Q: An exposed tyrosine sits between the paired cysteines of our target, a glutaredoxin domain-containing protein from Chloroflexota. The binder facing it is a helical miniprotein of 73 residues.

The target sequence is MPNTEQPPADGVAIVYTHPTCGYCVLLKEDLSKDQIEYREIDVSKEPEKWSEVERLSGGDKITPVMVTATGEVEIGYKGIGCNYG

The starting binder is SPNPKVEEIIGIFEKLKEGGLDDPNAAGKALGEIAAIAEDDEDAKAVYKFIKDIILKNIEKQAKKYKKKKKKN

How do they meet?

A: All the structures and binding outcomes here come from computation, and none from measurement. The binder's second and third helices cover the target helix bearing Gly22, Tyr23, Val25, Leu26 and Glu29, and reach a loop running from Tyr77 to Tyr84. Mutations are always in the binder, and each trial is compared with the current lead, the best design so far.

Q: The first trial changes glycine 28 to phenylalanine. In helix 2, this glycine's backbone hydrogen-bonds to target Gly22 and Tyr23. How do you rate the mutation?

A: Very harmful, most likely. No reliable binding arrangement is predicted. Glycine lets the backbones approach closely, and a ring probably cannot fit between them.

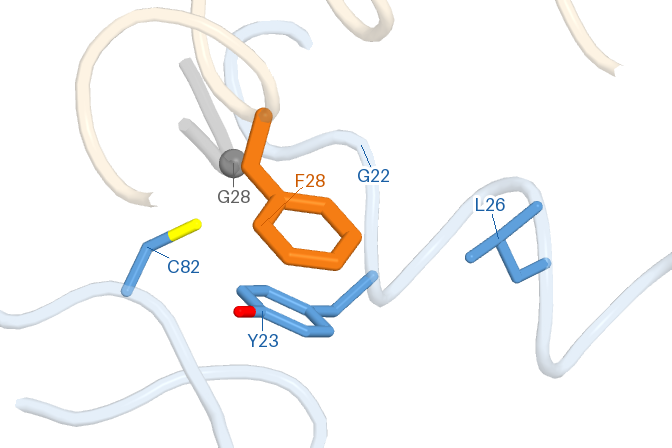
Glycine 28 to phenylalanine near target Gly22 and Tyr23, with the old side chain gray, the new one orange and target residues blue. Only one of the repeated predictions is pictured each time, with dashes for its possible hydrogen bonds; the text counts only contacts that most of the models share.

Q: Asn25, in helix 2, rests against target Cys82 and Asn83 and hydrogen-bonds to the Asn83 backbone. Does asparagine 25 to aspartate weaken binding?

A: No, predicted binding is stronger, and this becomes the current lead. Aspartate keeps the hydrogen bond without the packing, while binder Ile59 gains contact with target Tyr23. A charged carboxylate may be the better partner for a backbone NH.

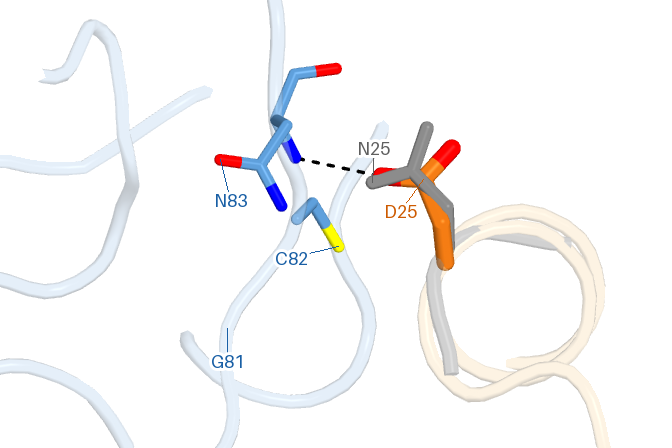
Asparagine 25 to aspartate beside target Cys82 and Asn83.

Q: Next come alanine 27 to glutamate and lysine 29 to tyrosine. Ala27 grazes target Tyr23; Lys29 lies against target Cys82 and Tyr84 and hydrogen-bonds to the Asn83 backbone. Is this bad news for binding?

A: Yes, the prediction is worse. Both replacements keep the old contacts, and a few appear elsewhere, so the contacts don't explain the decline.

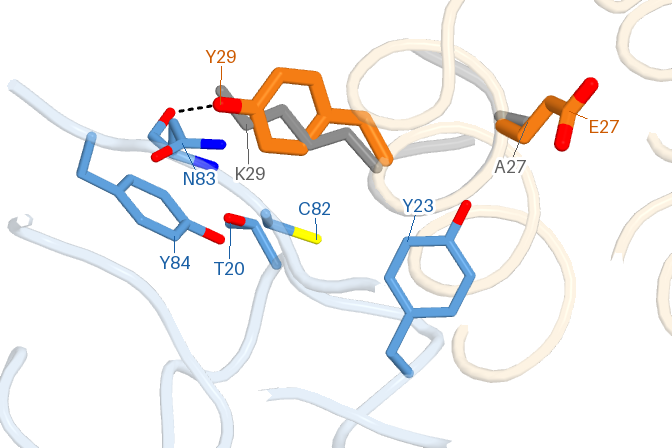
Alanine 27 to glutamate and lysine 29 to tyrosine near target Tyr23, Cys82 and Tyr84.

Q: Leu31 sits against target Gly22 and Leu26, and Ile59, in helix 3, against target Tyr23. Would you keep leucine 31 to isoleucine with isoleucine 59 to histidine?

A: Drop it; predicted binding suffers. Ile31 adds contact with target Tyr23, while His59 hydrogen-bonds to that tyrosine and touches Ile80. But the binder shifts, and its Lys29 loses hold of the target loop, which may outweigh the gains.

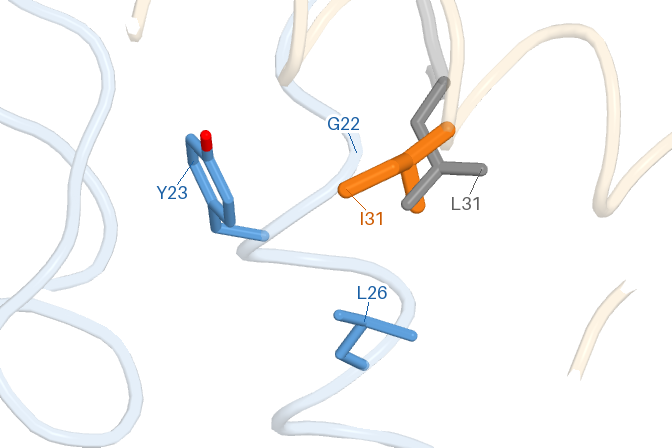
Leucine 31 to isoleucine beside target Gly22, Tyr23 and Leu26.

Q: In helix 3, Leu56 contacts target Leu26, and Ile59 contacts target Tyr23. How do you rate leucine 56 to tyrosine with isoleucine 59 to proline?

A: Harmful, most likely. Tyr56 reaches target Tyr23 as well as Leu26, and Pro59 meets target Lys78. Proline interrupts a helix's backbone hydrogen bonds, so it is a suspect, though the tyrosine could share the blame.

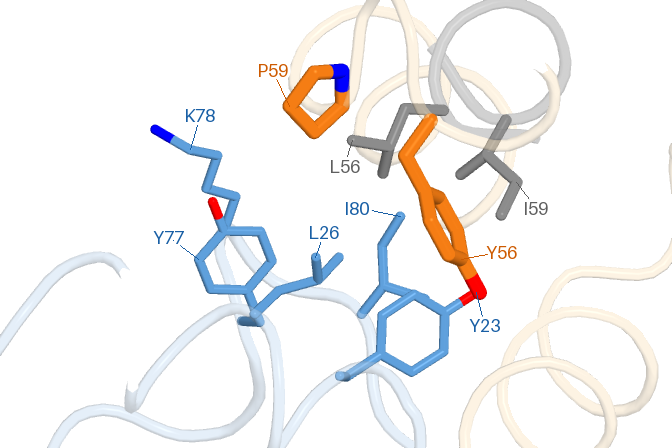
Leucine 56 to tyrosine and isoleucine 59 to proline near target Tyr23, Leu26 and Lys78.

Q: Further along helix 3, Gln62 and Tyr66 have no lasting contact with the target. Do glutamine 62 to phenylalanine and tyrosine 66 to alanine make a weaker binder?

A: No, a stronger one in the model, and the pair joins the current lead. Neither new residue settles on the target, but binder Leu56 now touches target Tyr77. The effect may be indirect, through how the helix sits.

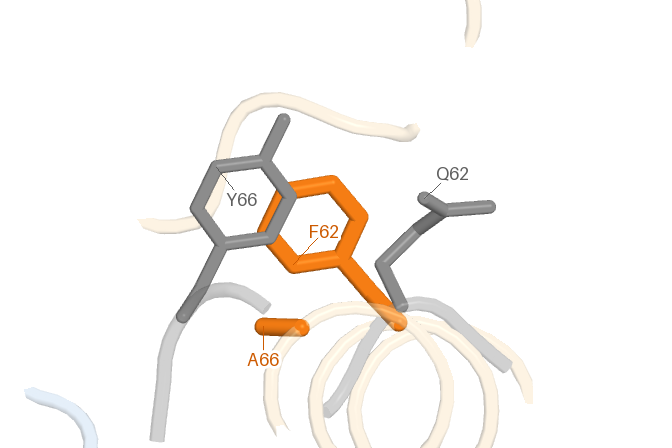
Glutamine 62 to phenylalanine and tyrosine 66 to alanine, with no target residue close enough to draw.

Q: Tyr48, in helix 3, hydrogen-bonds to target Glu29. Is tyrosine 48 to phenylalanine bad news?

A: Yes, binding is predicted to weaken. The ring only brushes target Val25 and Glu29. Since this mutation removes just the hydroxyl, that group's bond to the carboxylate appears to matter.

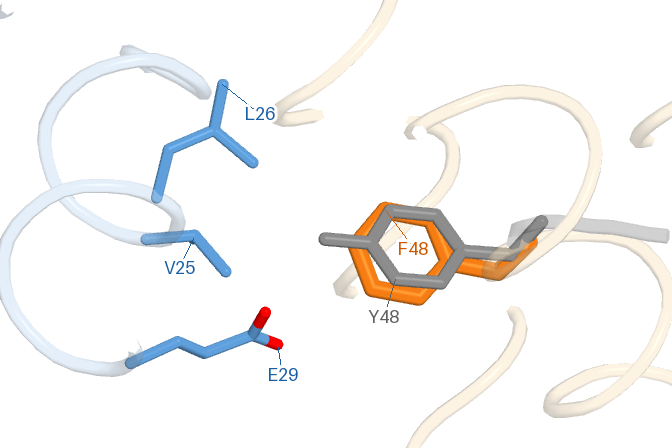
Tyrosine 48 to phenylalanine beside target Val25 and Glu29.

Q: Ala27 skims target Tyr23. Lys52, in helix 3, lies on target Leu26 and forms a salt bridge with Glu29. Keep or drop alanine 27 to glycine with lysine 52 to tyrosine?

A: Drop it; modelled binding suffers badly. Tyr52 touches target Tyr23, Leu26 and Tyr77, but the salt bridge is gone, and binder Leu31 and Leu56 both lose target Leu26. The ring probably displaces useful packing, and glycine may also loosen helix 2.

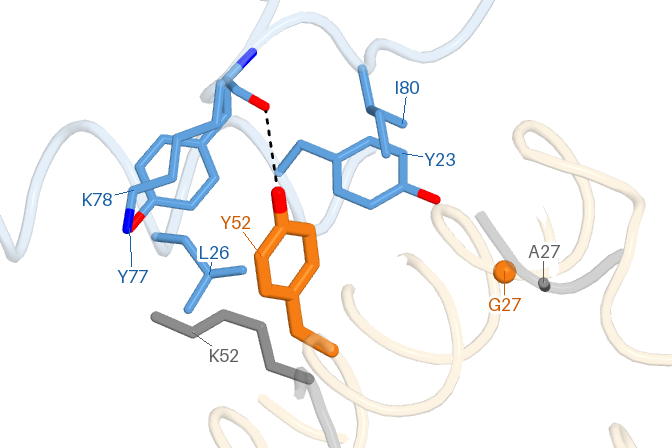
Alanine 27 to glycine and lysine 52 to tyrosine near target Tyr23, Leu26 and Tyr77, with the old binder laid onto the new pose.

Q: Asp25 bonds to the backbone of target Asn83, and Gly28 to target Gly22 and Tyr23. How do you rate aspartate 25 to serine with glycine 28 to methionine?

A: Very harmful, by the prediction. Ser25 makes no stable contact. Met28 keeps the Gly22 bond and presses against Gly22 and Tyr23, but binder Pro24 loses target Tyr23 and Ile80, and Lys29 loses target Cys82. Methionine may be prying this end of the helix away.

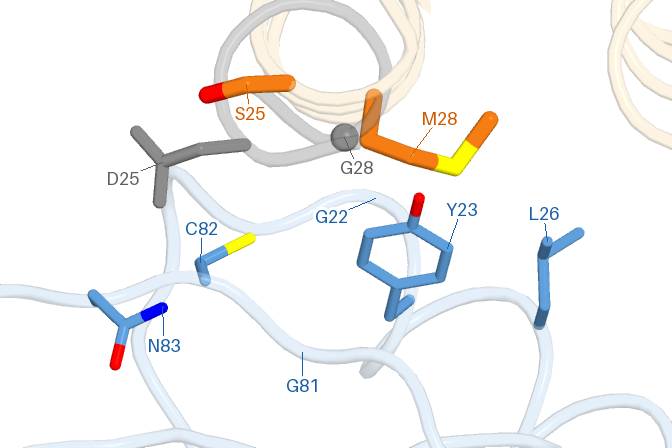
Aspartate 25 to serine and glycine 28 to methionine near target Gly22, Tyr23 and Asn83.

Q: Ala27 is at the edge of target Tyr23, and Leu56 now lies on target Leu26 and Tyr77. Do alanine 27 to glycine and leucine 56 to tyrosine weaken binding?

A: Yes, it is expected to be weaker. Tyr56 spreads onto target Tyr23, Lys78 and Ile80 too, yet binder Pro24 and Lys29 lose loop contacts. A broader patch on one helix may come at the other's expense, though the glycine's share is unknown.

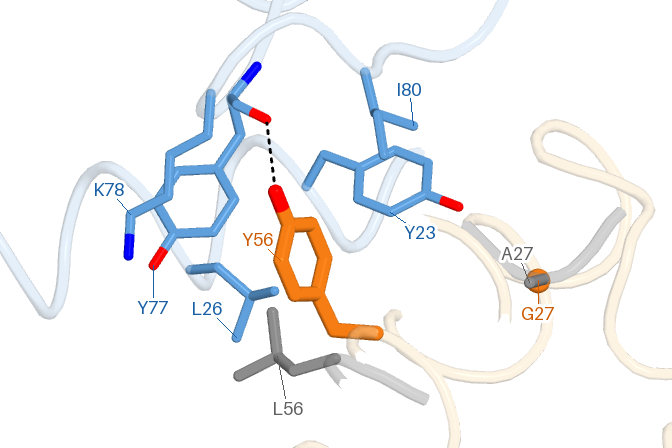
Alanine 27 to glycine and leucine 56 to tyrosine near target Tyr23, Leu26 and Tyr77.

Q: Is glycine 28 to glutamate bad news, at the backbone contact with target Gly22 and Tyr23?

A: Yes, very bad in the prediction, which finds no dependable docking. Ring, flexible chain and acid have all fared poorly here, suggesting that the obstacle is lack of room.

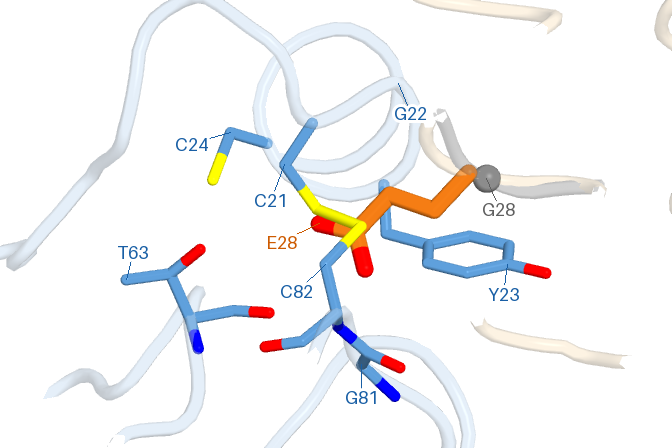
Glycine 28 to glutamate near target Gly22, Tyr23 and Cys82, with the variant laid onto the earlier design's pose.

Q: Pro24, early in helix 2, touches target Ile80 and hydrogen-bonds through its backbone to target Tyr23. Would you keep proline 24 to histidine?

A: Either way; predicted binding hardly shifts, so the current lead stays. Histidine preserves both contacts, and helix 3 adds contacts with target Tyr77 and Lys78. A bond made by the backbone plausibly leaves some freedom in the side chain.

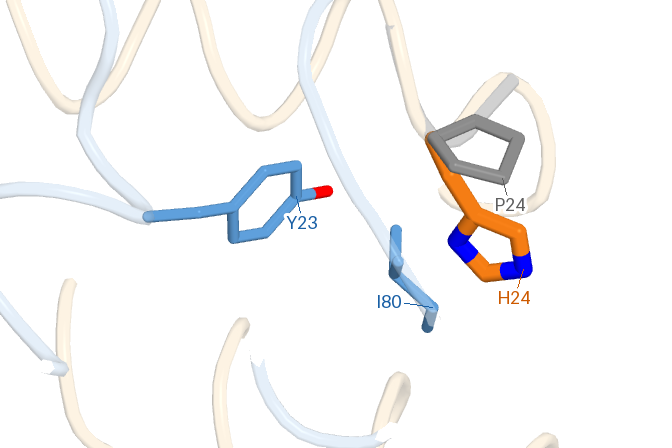
Proline 24 to histidine beside target Tyr23 and Ile80.

Q: Tyr48 and Lys52 both bond to target Glu29, and Lys52 also covers target Leu26. How do you rate tyrosine 48 to isoleucine with lysine 52 to arginine?

A: Harmful, most likely. Arginine keeps lysine's contacts, but Ile48 falls out of touch with the target. Binder Leu31 also loses target Leu26, and binder Glu60 its salt bridge to target Lys78. As with phenylalanine, the missing hydroxyl is a likely cause.

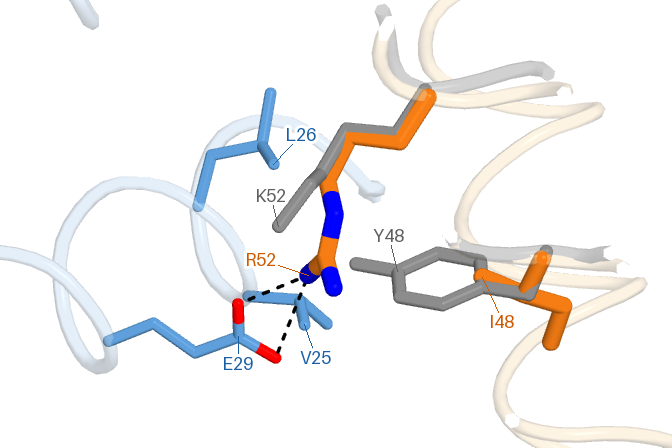
Tyrosine 48 to isoleucine and lysine 52 to arginine near target Val25, Leu26 and Glu29.

Q: Ala27 lightly touches target Tyr23, and Gly28 bonds to that residue and Gly22. Do alanine 27 to isoleucine and glycine 28 to methionine weaken binding?

A: Yes, the computed result is far weaker, with no trustworthy placement of the binder. Crowding at position 28 would fit the earlier trials, although isoleucine's part cannot be separated.

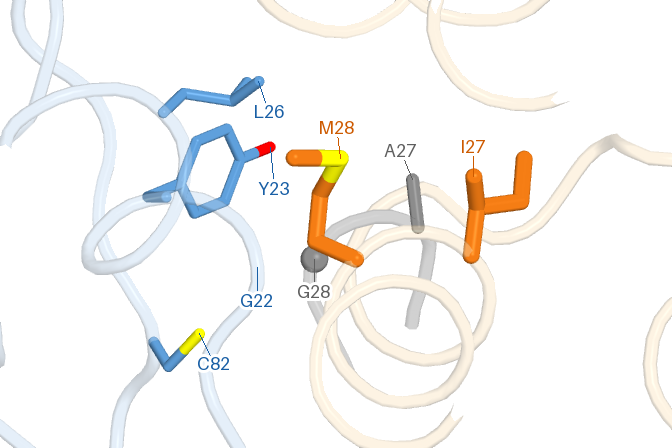
Alanine 27 to isoleucine and glycine 28 to methionine near target Gly22 and Tyr23.

Q: Glu33, in helix 2, has no regular target partner, while Lys52 holds target Leu26 and Glu29. Is glutamate 33 to isoleucine with lysine 52 to arginine bad news?

A: No, it's predicted to be good news, and both enter the current lead. Ile33 just reaches target Thr20, and Arg52 keeps the packing and salt bridge. Binder Tyr48 now also leans on target Glu29, and Ile59 on target Lys78, though the Pro24 contact with target Ile80 and the Glu60 salt bridge are lost. Arginine and tyrosine may enclose the glutamate well together, but neither mutation can be credited alone.

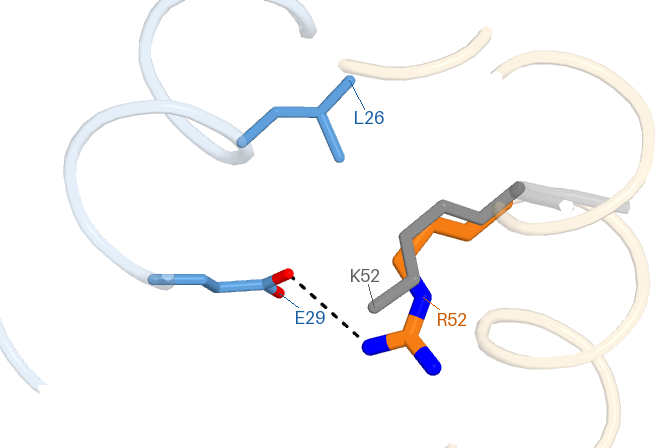
Lysine 52 to arginine beside target Leu26 and Glu29.

Q: Val6, in helix 1, is clear of the target, and Ala27 grazes target Tyr23. Keep or drop valine 6 to alanine with alanine 27 to valine?

A: Either way; modelled binding is about the same, and the current lead stands. Ala6 stays clear and Val27 still only grazes the tyrosine, so both positions seem peripheral.

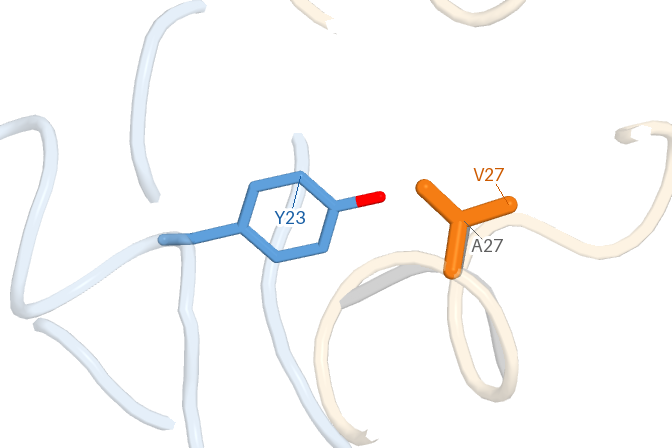
Alanine 27 to valine beside target Tyr23.

Q: Ala27 brushes target Tyr23, and Lys29 holds target Cys82, Asn83 and Tyr84. How do you rate alanine 27 to leucine with lysine 29 to glutamate?

A: Harmful, most likely. Leu27 adds no real contact, and Glu29 of the binder leaves the loop, merely skimming target Thr20. Binder Asp25 also loses its bond to target Asn83. Placing two acids a helical turn apart may unsettle this attachment.

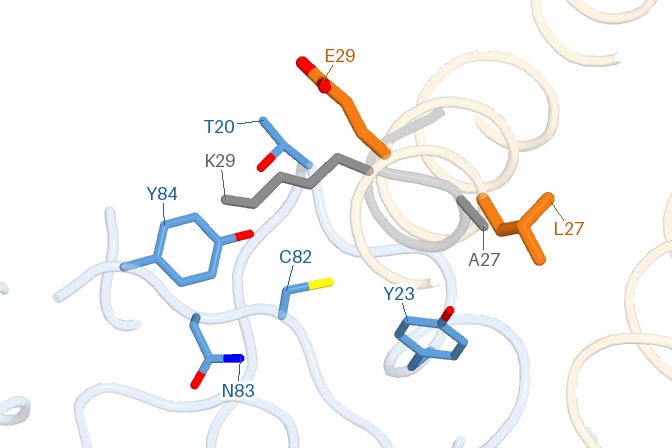
Alanine 27 to leucine and lysine 29 to glutamate near target Thr20, Tyr23 and Tyr84.

Q: Asp25 and Lys29 both bond to the backbone of target Asn83, with Lys29 also against Cys82 and Tyr84. Do aspartate 25 to asparagine and lysine 29 to arginine weaken binding?

A: Yes, in the prediction. Both hydrogen bonds survive, and Arg29 keeps target Tyr84 while trading Cys82 for Thr20. Undoing the earlier aspartate gain could account for the decline, so arginine's own effect is unclear.

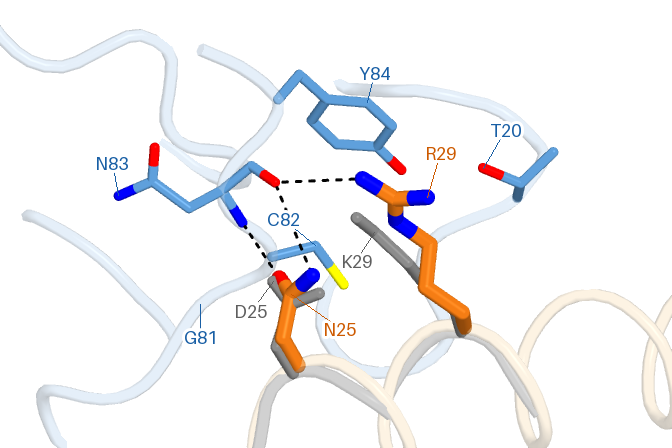
Aspartate 25 to asparagine and lysine 29 to arginine near target Thr20, Cys82, Asn83 and Tyr84.

Q: Which design comes out best?

A: The one combining asparagine 25 to aspartate, glutamate 33 to isoleucine, lysine 52 to arginine, glutamine 62 to phenylalanine and tyrosine 66 to alanine. It is predicted to bind far better than the start, with a confidently modelled interface.

Its sequence is SPNPKVEEIIGIFEKLKEGGLDDPDAAGKALGIIAAIAEDDEDAKAVYKFIRDIILKNIEKFAKKAKKKKKKN

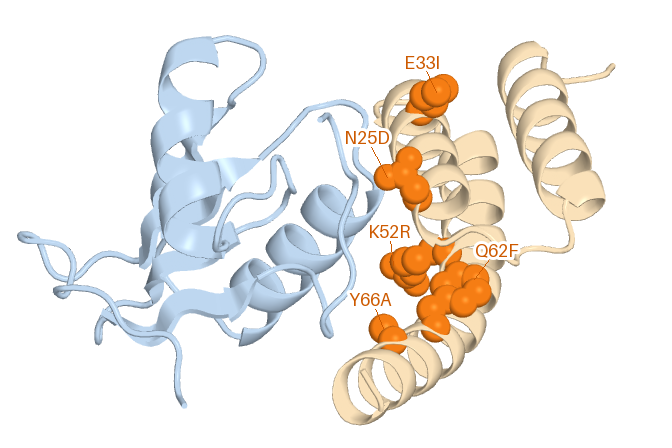
The final complex, with the target pale blue, the binder pale orange and side chains that differ from the start as orange spheres.

Q: What does this target want from a binder?

A: The predictions favor glycine at binder position 28, backbone to backbone with target Gly22. For the target loop around Asn83, they favor aspartate at 25 and lysine at 29. For target Glu29, they favor a tyrosine hydroxyl at 48 and a long, positive side chain at 52.

Aliphatic residues supply the surrounding packing: binder Leu31 and Leu56 on target Leu26, Ala35 on target Val25, and Ile59 and Ala63 on target Ile80. Positions 24 and 27 tolerate some change, and the helpful pair at 62 and 66 shows that residues outside the contact surface can matter.

Above all, the predictions argue against adding a side chain at 28 or removing the hydroxyl at 48. Tyrosine at 29, 52 or 56, glutamate at 29, and histidine or proline at 59 also look unfavorable, though each appears only alongside another mutation. Extra contacts are a poor guide when they cost existing ones on the target loop.